The target is a DUF2487 family protein from Thermoflavimicrobium.

Target sequence, numbered from its first residue: MGIMRLMDMNTTEWQQFAPYIDTLCIPISSFSLQEKQLNRLQAQRVEQITKRFEKKLMGRVLLLPPISYVGKDSSVFLSYLNEVMTDLSQLSFHYLILVIDGQYKYIEEVDLTHLSFMDSVVHMVPTIEAELDEAAKEEMIDQEIMKLYNKTLKIWQTNI

Starting nanobody, numbered the same way: EVQLVESGGGLVQPGGSLRLSCAASGRSVSELSTGWFRQAPGQEREFVALIRGYSDRTDYSDSAKGRFTISRDNAKNTVYLQMNSLKPEDTGVYFCAAREPGPGAGEYWGQGTQVTVSS

Folding the sequences together gives this model.
């Protein structure tokens, strides 16, 4: 087993692993159905990155379901995110990792300093051009996963 | 392969103290989240204390707070549980367990060491 994803765990697994879990990972991504076209490539990339990242750090990170917003009012989404993160910061988790589709540049400016997390990562995922071959796309994904992995190891060390 | 070996259990009178040791091999305890769990006969295994990897952060169960202290000695690659003010309800088998981040990472468990608090 070992995969720590909120939607896949049962109560018995949670009770066994909960003492070890101190880090939350929240994917933030979007999609579009404009002109009934299926525009979800960045959402799929964020999903790939966060799932493979969690697998790389199994046993300490809990991967939450993605949060999506397809509205046009950034202040509404920022308020919603702030409320969610505020509630989560009052639980027994010490670290927060946000993995954000780069189209949400305004979220990079989110103020996390009022939250009670010991440290956090805000990781913006750049847009992958659809024209790249599959090997190039996979290498870019691997690079993002490794960046996220290294950032996470670093914040785990800051609690001193 | 990570292996954990507990020692230090025994018979002690109420109010007494014991120090349990968990010697690790195969991986540095500085990178492991290492904890102690205990099990009394007929009971489910319960969490006692944890020390986090990459840091000195610790967490305790309500029953352990104020009486038990978990610590780590990186040079000896060992995690300790100092148990003070022991009560008969602390009786049980104490297991050292650890997790490491990484693919295929599971829990690693020691064999357990018996702690008996009795007059």
């Amino acid at each position: 087993m070992g995969i720590m994803r909120l939607m896949d765990m049962n109560t018995t697994e949670w009770q066994q692993f909960a003492p070890y879990i101190d880090t939350l990972c929240i994917p933030i991504s979007s999609f579009s159905l404009q002109e009934k076209q299926l525009n979800r490539l960045q959402a799929q990339r964020v999903e790939q990155i966060t799932k493979r990242f969690e697998k790389k750090l199994m046993g300490r990170v809990l991967l939450l379901p993605p949060i999506s917003y397809v509205g046009k009012d950034s202040s509404v989404f920022l308020s919603y995110l702030n409320e969610v993160m505020t509630d989560l910061s009052q639980l027994s988790f010490h670290y927060l990792i946000l993995v954000i589709d780069g189209q949400y540049k305004y979220i990079e400016e989110v103020d996390l300093t009022h939250l009670s997390f010991m440290d956090s990562v805000v990781h913006m995922v750049p847009t992958i051009e659809a024209e790249l071959d599959e090997a190039a796309k996979e290498e870019m994904i691997d690079q993002e996963i490794m960046k996220l992995y290294n950032k996470t190891l670093k914040i785990w060390q800051t609690n001193i | 392969e990570v292996q954990l070996v507990e020692s230090g259990g025994g018979l002690v009178q109420p109010g007494g103290s014991l120090r349990l040791s968990c010697a690790a091999s195969g991986r540095s305890v500085s990178e492991l989240s290492t904890g102690w769990f205990r099990q009394a006969p007929g009971q489910e295994r319960e969490f006692v204390a944890l020390i986090r990897g990459y840091s000195d952060r610790t967490d305790y169960s309500d029953s352990a707070k104020g009486r038990f202290t978990i610590s780590r000695d990186n040079a000896k690659n060992t995690v300790y549980l100092q148990m003070n003010s022991l009560k008969p309800e602390d009786t049980g088998v104490y297991f050292c367990a650890a997790r490491e981040p990484g693919p295929g990472a599971g829990e690693y468990w020691g064999q357990g060491t018996q702690v008996t608090v009795s007059s």

Every structure and every outcome below comes from computation; no affinity has been measured.

Begin in CDR2, where the binder's Arg52 becomes lysine: R52K. Both side chains are positively charged, so does the swap matter?

Result: predicted affinity is much lower, and the best design so far remains the starting one. Arg52 hydrogen-bonds to the backbone of the target's Pro19 and Tyr20, lies against Tyr20 and Asp22, and forms a salt bridge with Asp22. With Lys52, no reliable placement emerges. Positive charge alone is probably not enough here.

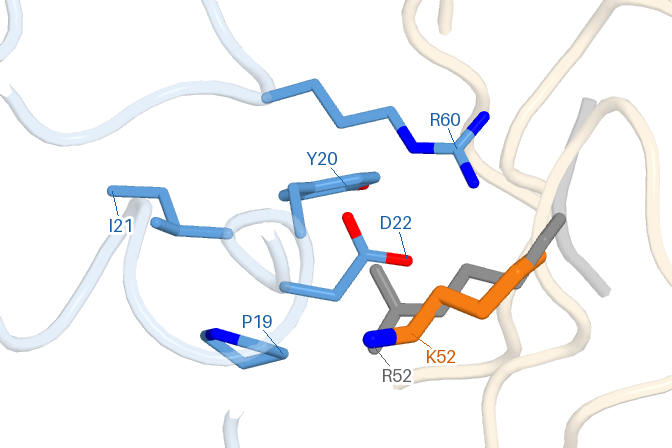
Close-up of R52K, with the old side chain in gray, the new one in orange and the target's Pro19, Tyr20, Ile21, Asp22 and Arg60 in blue. The close-ups each come from a single predicted structure, whose polar contacts are dashed; the text counts only contacts that most of the models share.

The next step stays in CDR2 and takes two mutations together, G53R/S55Y. What happens when two small residues both become large?

Result: the modelled interaction gets far weaker, so the pair is dropped. Before the change, the backbone of Gly53 hydrogen-bonds to the target's Arg60, while Ser55 only grazes Trp156. Afterwards neither new residue has a trustworthy position. The added bulk may be hard to fit, but the pair cannot show which mutation does the damage.

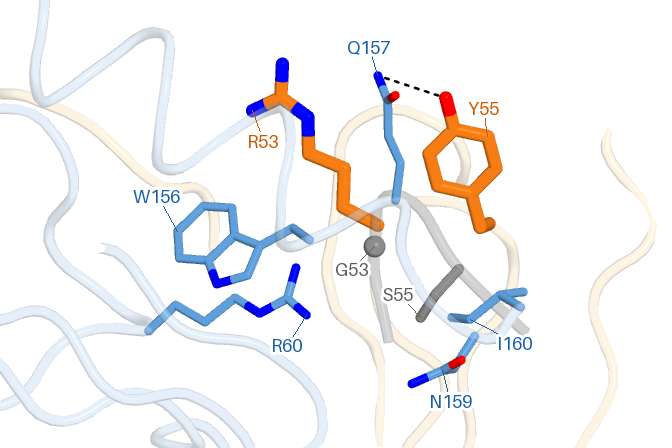
Close-up of G53R/S55Y beside the target's Arg60, Trp156, Gln157, Asn159 and Ile160.

Now CDR1. Ser33 rests against the target's Tyr20. Can it become the somewhat larger, still polar asparagine, S33N?

Result: the mutation is predicted to be very harmful, and the starting design still leads. Serine's contact with Tyr20 gives way to an uncertain arrangement. Since polarity is kept, the extra size is the likelier problem.

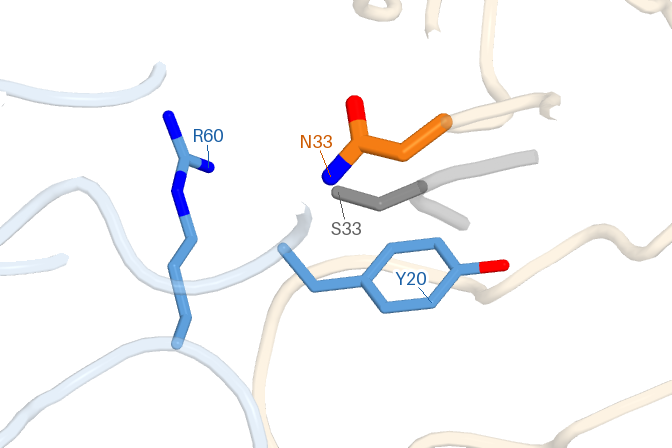
Close-up of S33N near the target's Tyr20 and Arg60.

Return to position 52 with a different replacement, and add one in CDR3: R52H/R99M. Two arginines leave at once. Can the binder afford that?

Result: computed binding goes up by a large margin, and this double mutant becomes the best design so far. His52 gives up arginine's hydrogen bonds and salt bridge, but lies against the target's Tyr20, Asp22 and Arg60. Met99 keeps the old contacts with Phe17, Tyr20 and Gly59. A greasy methionine plausibly suits those aromatic neighbors better than a charged arginine, though the two mutations' shares cannot be separated.

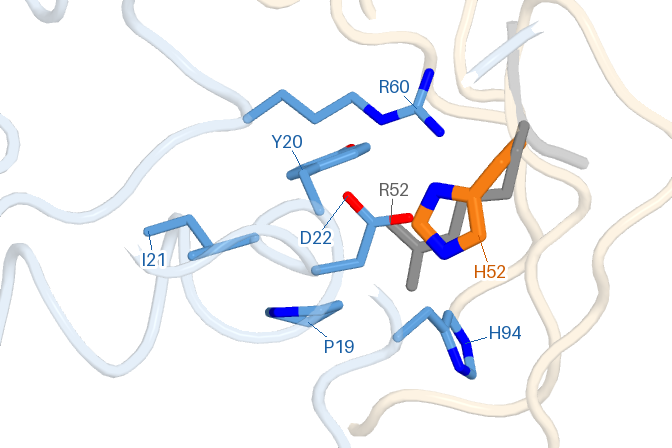
Close-up of R52H near the target's Pro19, Tyr20, Ile21, Asp22, Arg60 and His94.

Consider trimming and polishing: S33G in CDR1 with A105S in CDR3. Do such small changes pass unnoticed?

Result: the predicted effect is negative, plainly so, and the double mutant from the previous step is kept. Ser33 had brushed the target's Tyr20 and Arg60; Gly33 brushes only Tyr20. Ala105 had sat firmly on Met58, whereas Ser105 merely skims Met1 and Met58. Binder residues Met99 and Glu107 gain contacts with Met1 and Phe17, without rescuing the result. A polar serine may suit Met58 less well than alanine, but the blame cannot be divided.

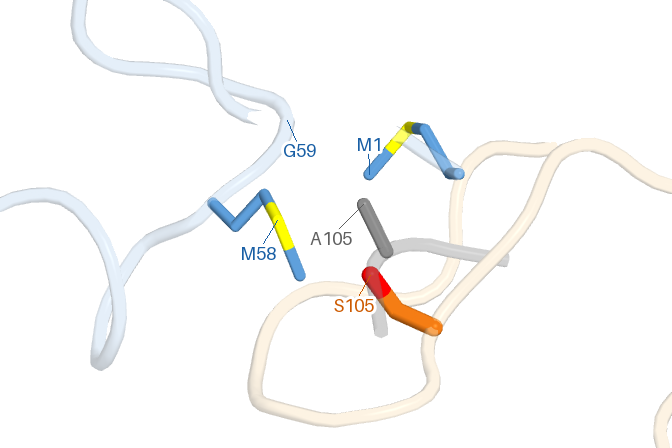
Close-up of A105S near the target's Met1, Met58 and Gly59.

If greasy contacts help, do bigger ones help more? L50W in CDR2 and M99W in CDR3 test this together.

Result: predicted affinity drops sharply, and the best design so far is unchanged. Leu50 had rested on the target's Tyr20, and Met99 on Phe17, Tyr20 and Gly59. The two tryptophans leave no dependable model of the contact. They are probably too large for the space, at one position or both.

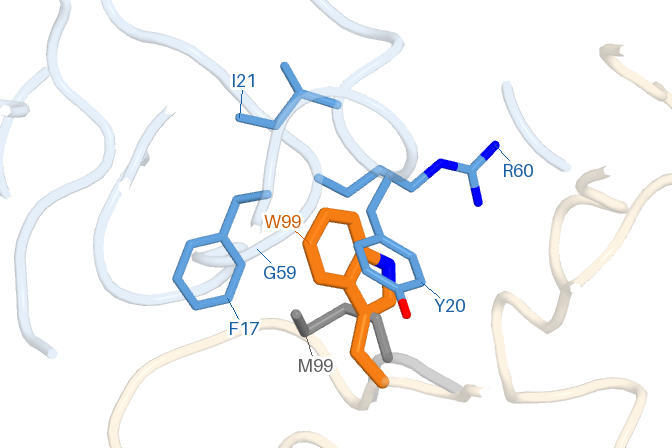
Close-up of M99W, laid onto the earlier design's pose, with the target's Phe17, Tyr20, Ile21, Gly59 and Arg60.

What if Leu50 turns acidic instead, while a CDR3 proline becomes isoleucine: L50D/P103I?

Result: the modelled interaction is much weaker, and neither mutation is carried forward. Leu50's contact with the target's Tyr20 and Pro103's contact with Lys56 are both replaced by uncertainty. A charged aspartate is likely a poor stand-in for leucine against an aromatic ring, yet P103I may also contribute.

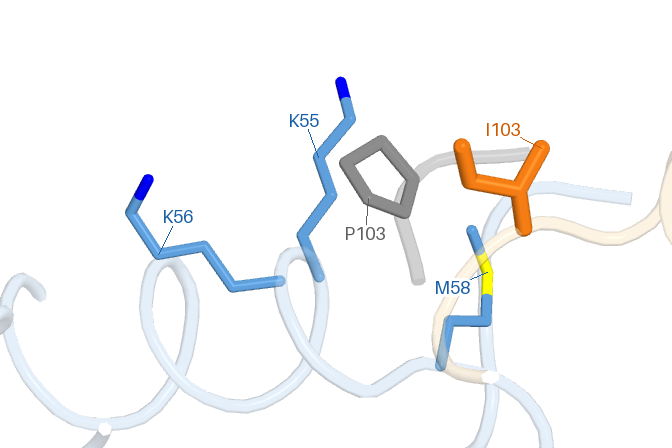
Close-up of P103I, laid onto the earlier design's pose, with the target's Lys55, Lys56 and Met58.

Position 33 comes round again, this time with a long, charged side chain: S33R. Does reach compensate for size?

Result: this is predicted to be severely harmful, and serine stays. Ser33 makes only light contact with the target's Tyr20 and Arg60, but Arg33 cannot be placed with confidence. Bulk is a likely cause, and a second positive charge near Arg60 could add to it.

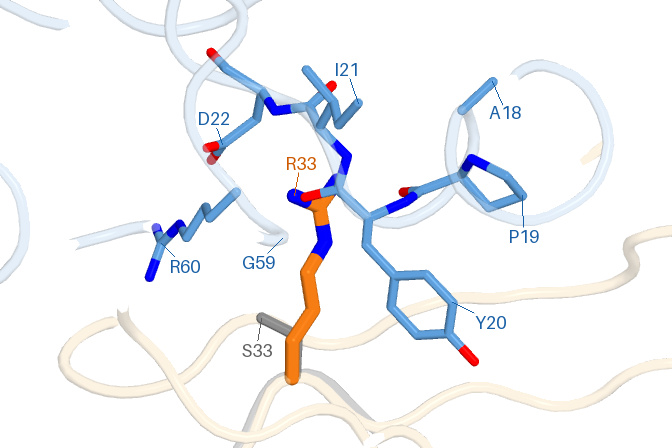
Close-up of S33R, laid onto the earlier design's pose, with the target's Ala18, Pro19, Tyr20, Ile21, Asp22, Gly59 and Arg60.

Glu100, in CDR3, is charged. Does E100F, a switch to a large aromatic, change much?

Result: computed binding stays about level, so the best design so far is not replaced. Glutamate and phenylalanine alike just touch the target's Met58. With so little contact on either side of the swap, there is probably little to win or lose.

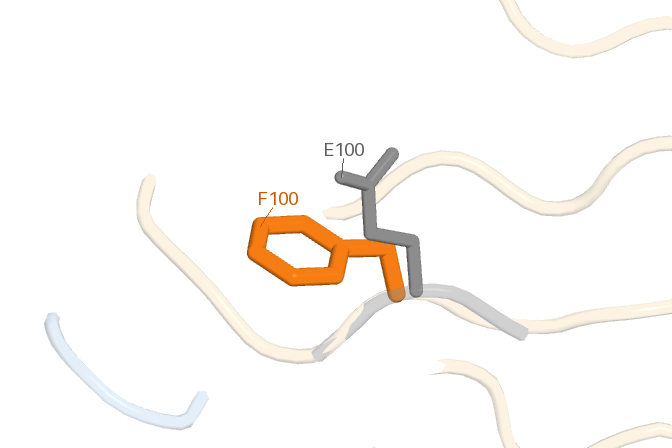
Close-up of E100F, where no target residue is close enough to be drawn.

Back in CDR2, L50F/G53D offers a greasy replacement at one position and an acidic one at the other. Might the aspartate pair with the target's Arg60?

Result: predicted affinity is far lower, and both mutations are discarded. Leu50 had contacted the target's Tyr20, and Gly53's backbone had hydrogen-bonded to Arg60. No firm pose shows either contact surviving, or a new charge pair forming. Added size is a possible reason at both positions, but the two remain entangled.

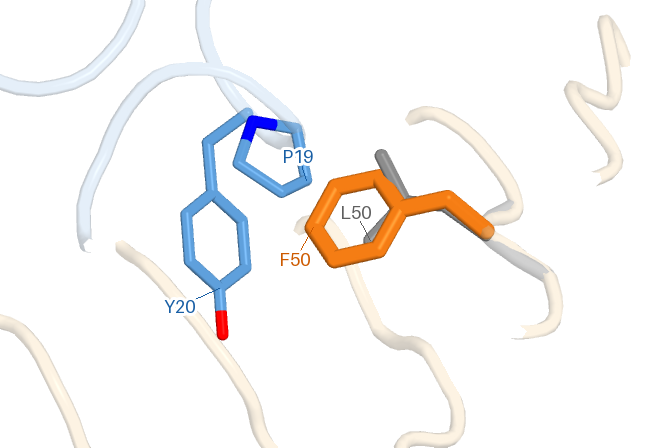
Close-up of L50F, laid onto the earlier design's pose, with the target's Pro19 and Tyr20.

Is His52 merely filling space, so that a valine would do? H52V is tried along with G102L in CDR3.

Result: the predicted effect is strongly negative, and His52 and Gly102 both stay. His52 had touched the target's Tyr20, Asp22 and Arg60, while Gly102 shared a backbone-to-backbone hydrogen bond with Met58. Neither replacement settles into a convincing position. Valine lacks histidine's polar, aromatic ring, which may matter, but G102L clouds the verdict.

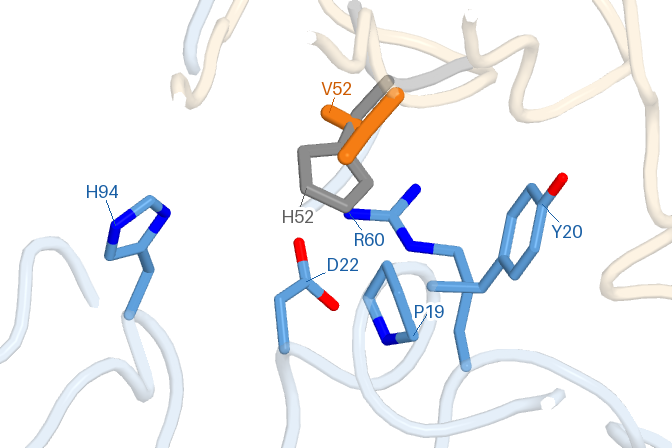
Close-up of H52V near the target's Pro19, Tyr20, Asp22, Arg60 and His94.

Pro101 in CDR3 only skims the target's Leu57, Met58 and Arg60. Would a greasy, branched side chain do more, as in P101I?

Result: the modelled interaction gets much stronger, and P101I joins the best design so far. Ile101 rests firmly on the target's Leu57 and Arg60. Around it, the binder's Ser55 gains a hydrogen bond to Arg60 and contact with Trp156, and Met99 reaches Met1; Tyr54 loses Gln157. Isoleucine's greasy surface probably suits Leu57.

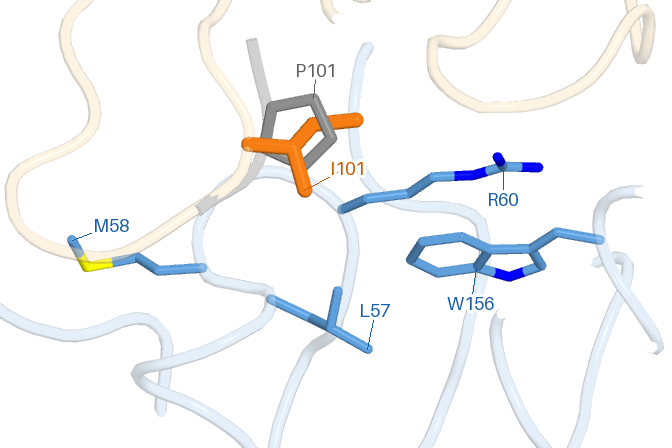
Close-up of P101I near the target's Leu57, Met58, Arg60 and Trp156.

What of residues with little contact to lose? D56Q in CDR2 and G104E in CDR3 are made together.

Result: the pair is predicted to be harmless but no improvement, so it is not kept. Asp56 had no lasting target contact, and Gln56 just reaches Trp156. Gly104's faint touch on Met1 and Met58 disappears with glutamate. Elsewhere, the binder's Pro103 gains Lys55 while Asp59 loses its packing against His94. These modest shifts may simply offset one another.

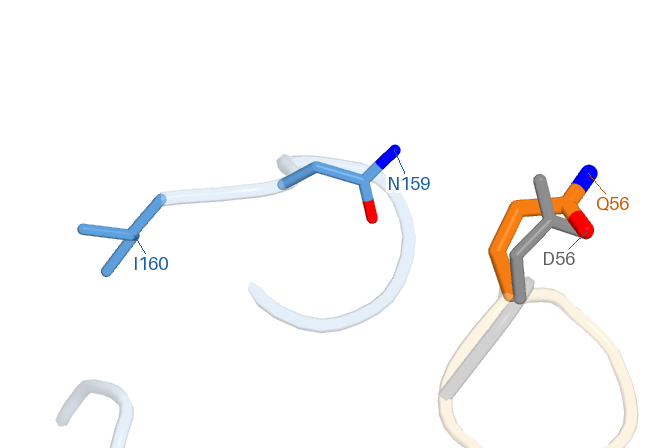
Close-up of D56Q near the target's Asn159 and Ile160.

Does the opposite charge at position 104 fare differently? This step is G104R alone.

Result: predicted affinity barely moves, and glycine is retained. Arg104, too, lacks a lasting target contact where Gly104 had only brushed Met1 and Met58. The position probably contributes little.

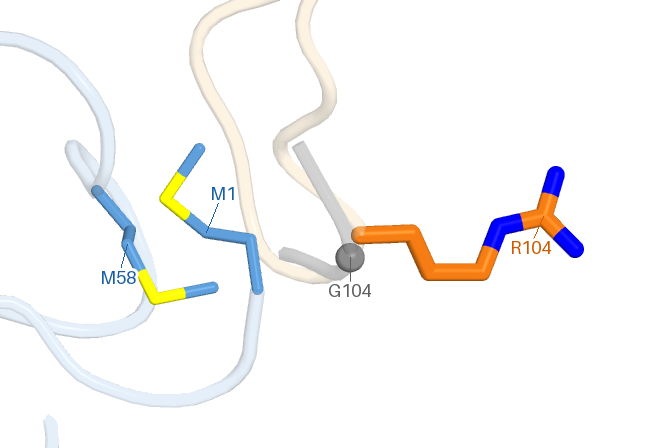
Close-up of G104R near the target's Met1 and Met58.

Met99 is long and flexible. So is lysine, but with a charge at its tip. Can M99K hold the same place?

Result: computed binding goes down, clearly though not drastically, and Met99 stays. Lys99 still touches the target's Phe17 and Tyr20 but loses Met1 and Gly59. The binder's Ala105 also lets go of Met58, although Ser33 gains Tyr20. A charged end is likely less at home among these largely greasy neighbors.

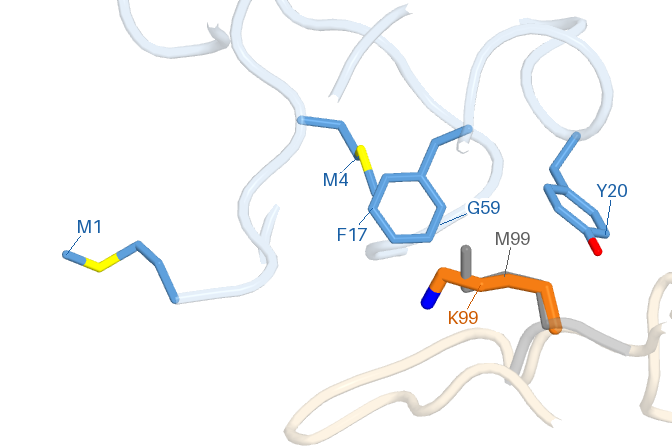
Close-up of M99K near the target's Met1, Met4, Phe17, Tyr20 and Gly59.

Tyr54 in CDR2 meets the target's Leu153 and Trp156. Can leucine replace it while Ala97, in CDR3, grows to valine: Y54L/A97V?

Result: the modelled interaction is weaker by a plain margin, and the best design so far stands. Leu54 keeps both contacts, and Val97 even gains packing and a backbone hydrogen bond to the target's Tyr20. But the binder's Glu107 loses its own hydrogen bond and packing there, and Asp59 loses contact with His94. Those losses may outweigh the gains; which mutation causes them is unresolved.

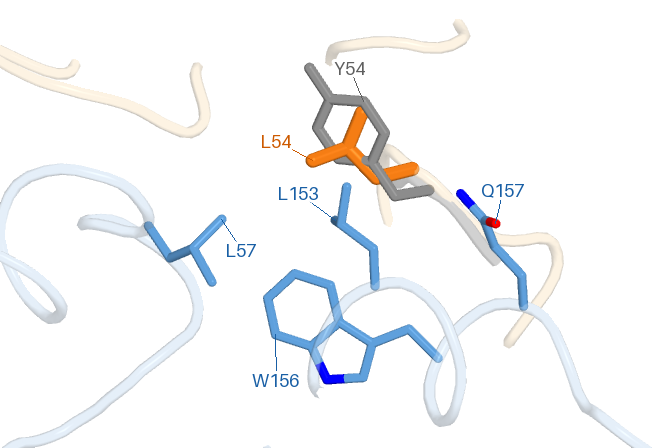
Close-up of Y54L near the target's Leu57, Leu153, Trp156 and Gln157.

Near the target's His94 sits the binder's Thr58, in CDR2. Does a larger ring help, as in T58H?

Result: no real change is predicted, and threonine remains. Both residues only graze His94, so the larger side chain appears to add little.

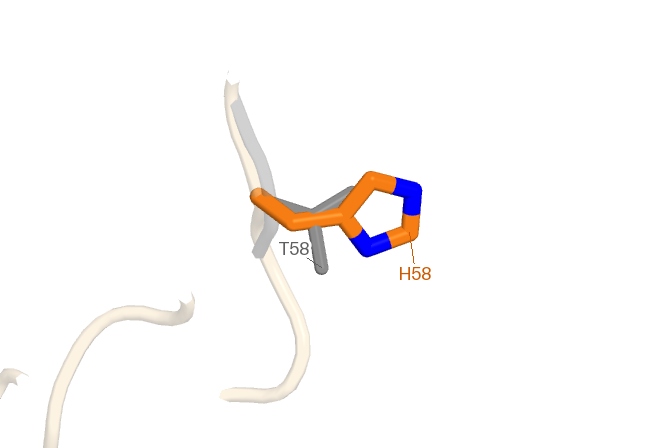
Close-up of T58H, where no target residue is close enough to be drawn.

Finally, Ser55 now hydrogen-bonds to the target's Arg60 and touches Trp156. Would the greasier S55L improve on that?

Result: the mutation is predicted to be very harmful, and Ser55 is kept. Leu55 holds on to Trp156 and adds Ile160, and the binder's Arg57 gains a hydrogen bond to His94. What disappears is the hydrogen bond to Arg60, which leucine's side chain cannot make. That loss is a likely cause, though the contacts alone do not account for so large a fall.

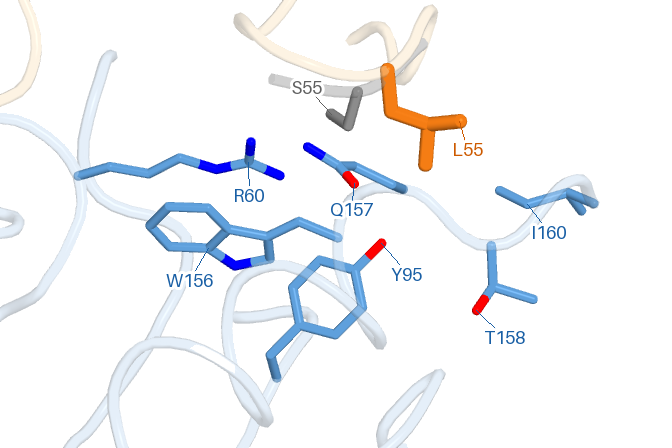
Close-up of S55L near the target's Arg60, Tyr95, Trp156, Gln157, Thr158 and Ile160.

The best design overall carries R52H/R99M/P101I, and its predicted affinity is much higher than the starting nanobody's.

Final sequence: EVQLVESGGGLVQPGGSLRLSCAASGRSVSELSTGWFRQAPGQEREFVALIHGYSDRTDYSDSAKGRFTISRDNAKNTVYLQMNSLKPEDTGVYFCAAMEIGPGAGEYWGQGTQVTVSS

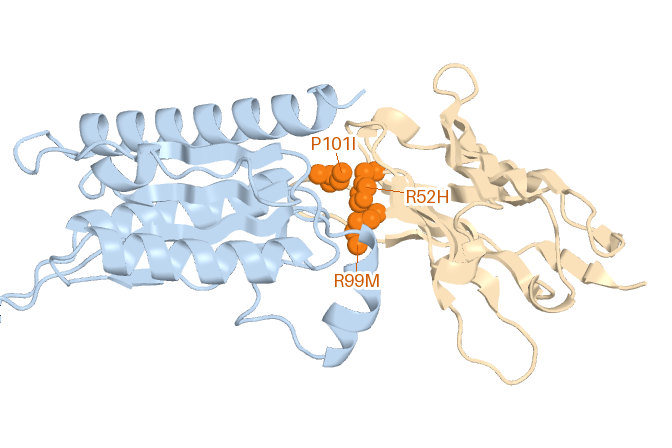
The whole final complex, with the target in pale blue, the binder in pale orange and the side chains that differ from the start as orange spheres.

What does this target want from a binder? The predictions favor a greasy CDR3 surface: methionine at 99, facing the target's Phe17 and Tyr20, and isoleucine at 101, against Leu57. Lysine at 99 is disfavored, and tryptophan there is suspect, though tested only alongside L50W.

In CDR2, they favor histidine at 52 near Tyr20, Asp22 and Arg60, with the caution that it arrived together with R99M. Leucine at 50 outlasts tryptophan, phenylalanine and aspartate, but each came with a second mutation. Serine at 55 looks valuable for its hydrogen bond to Arg60, and leucine is a poor substitute.

Small residues deserve respect. Position 33 favors serine over asparagine or arginine. Glycines at 53 and 102 make backbone hydrogen bonds, and every design that replaced one fell sharply, always with a partner mutation involved. Positions 58, 100 and 104 look tolerant, so they offer freedom more than predicted affinity. Above all, avoid adding bulk or charge where a small or greasy residue already fits.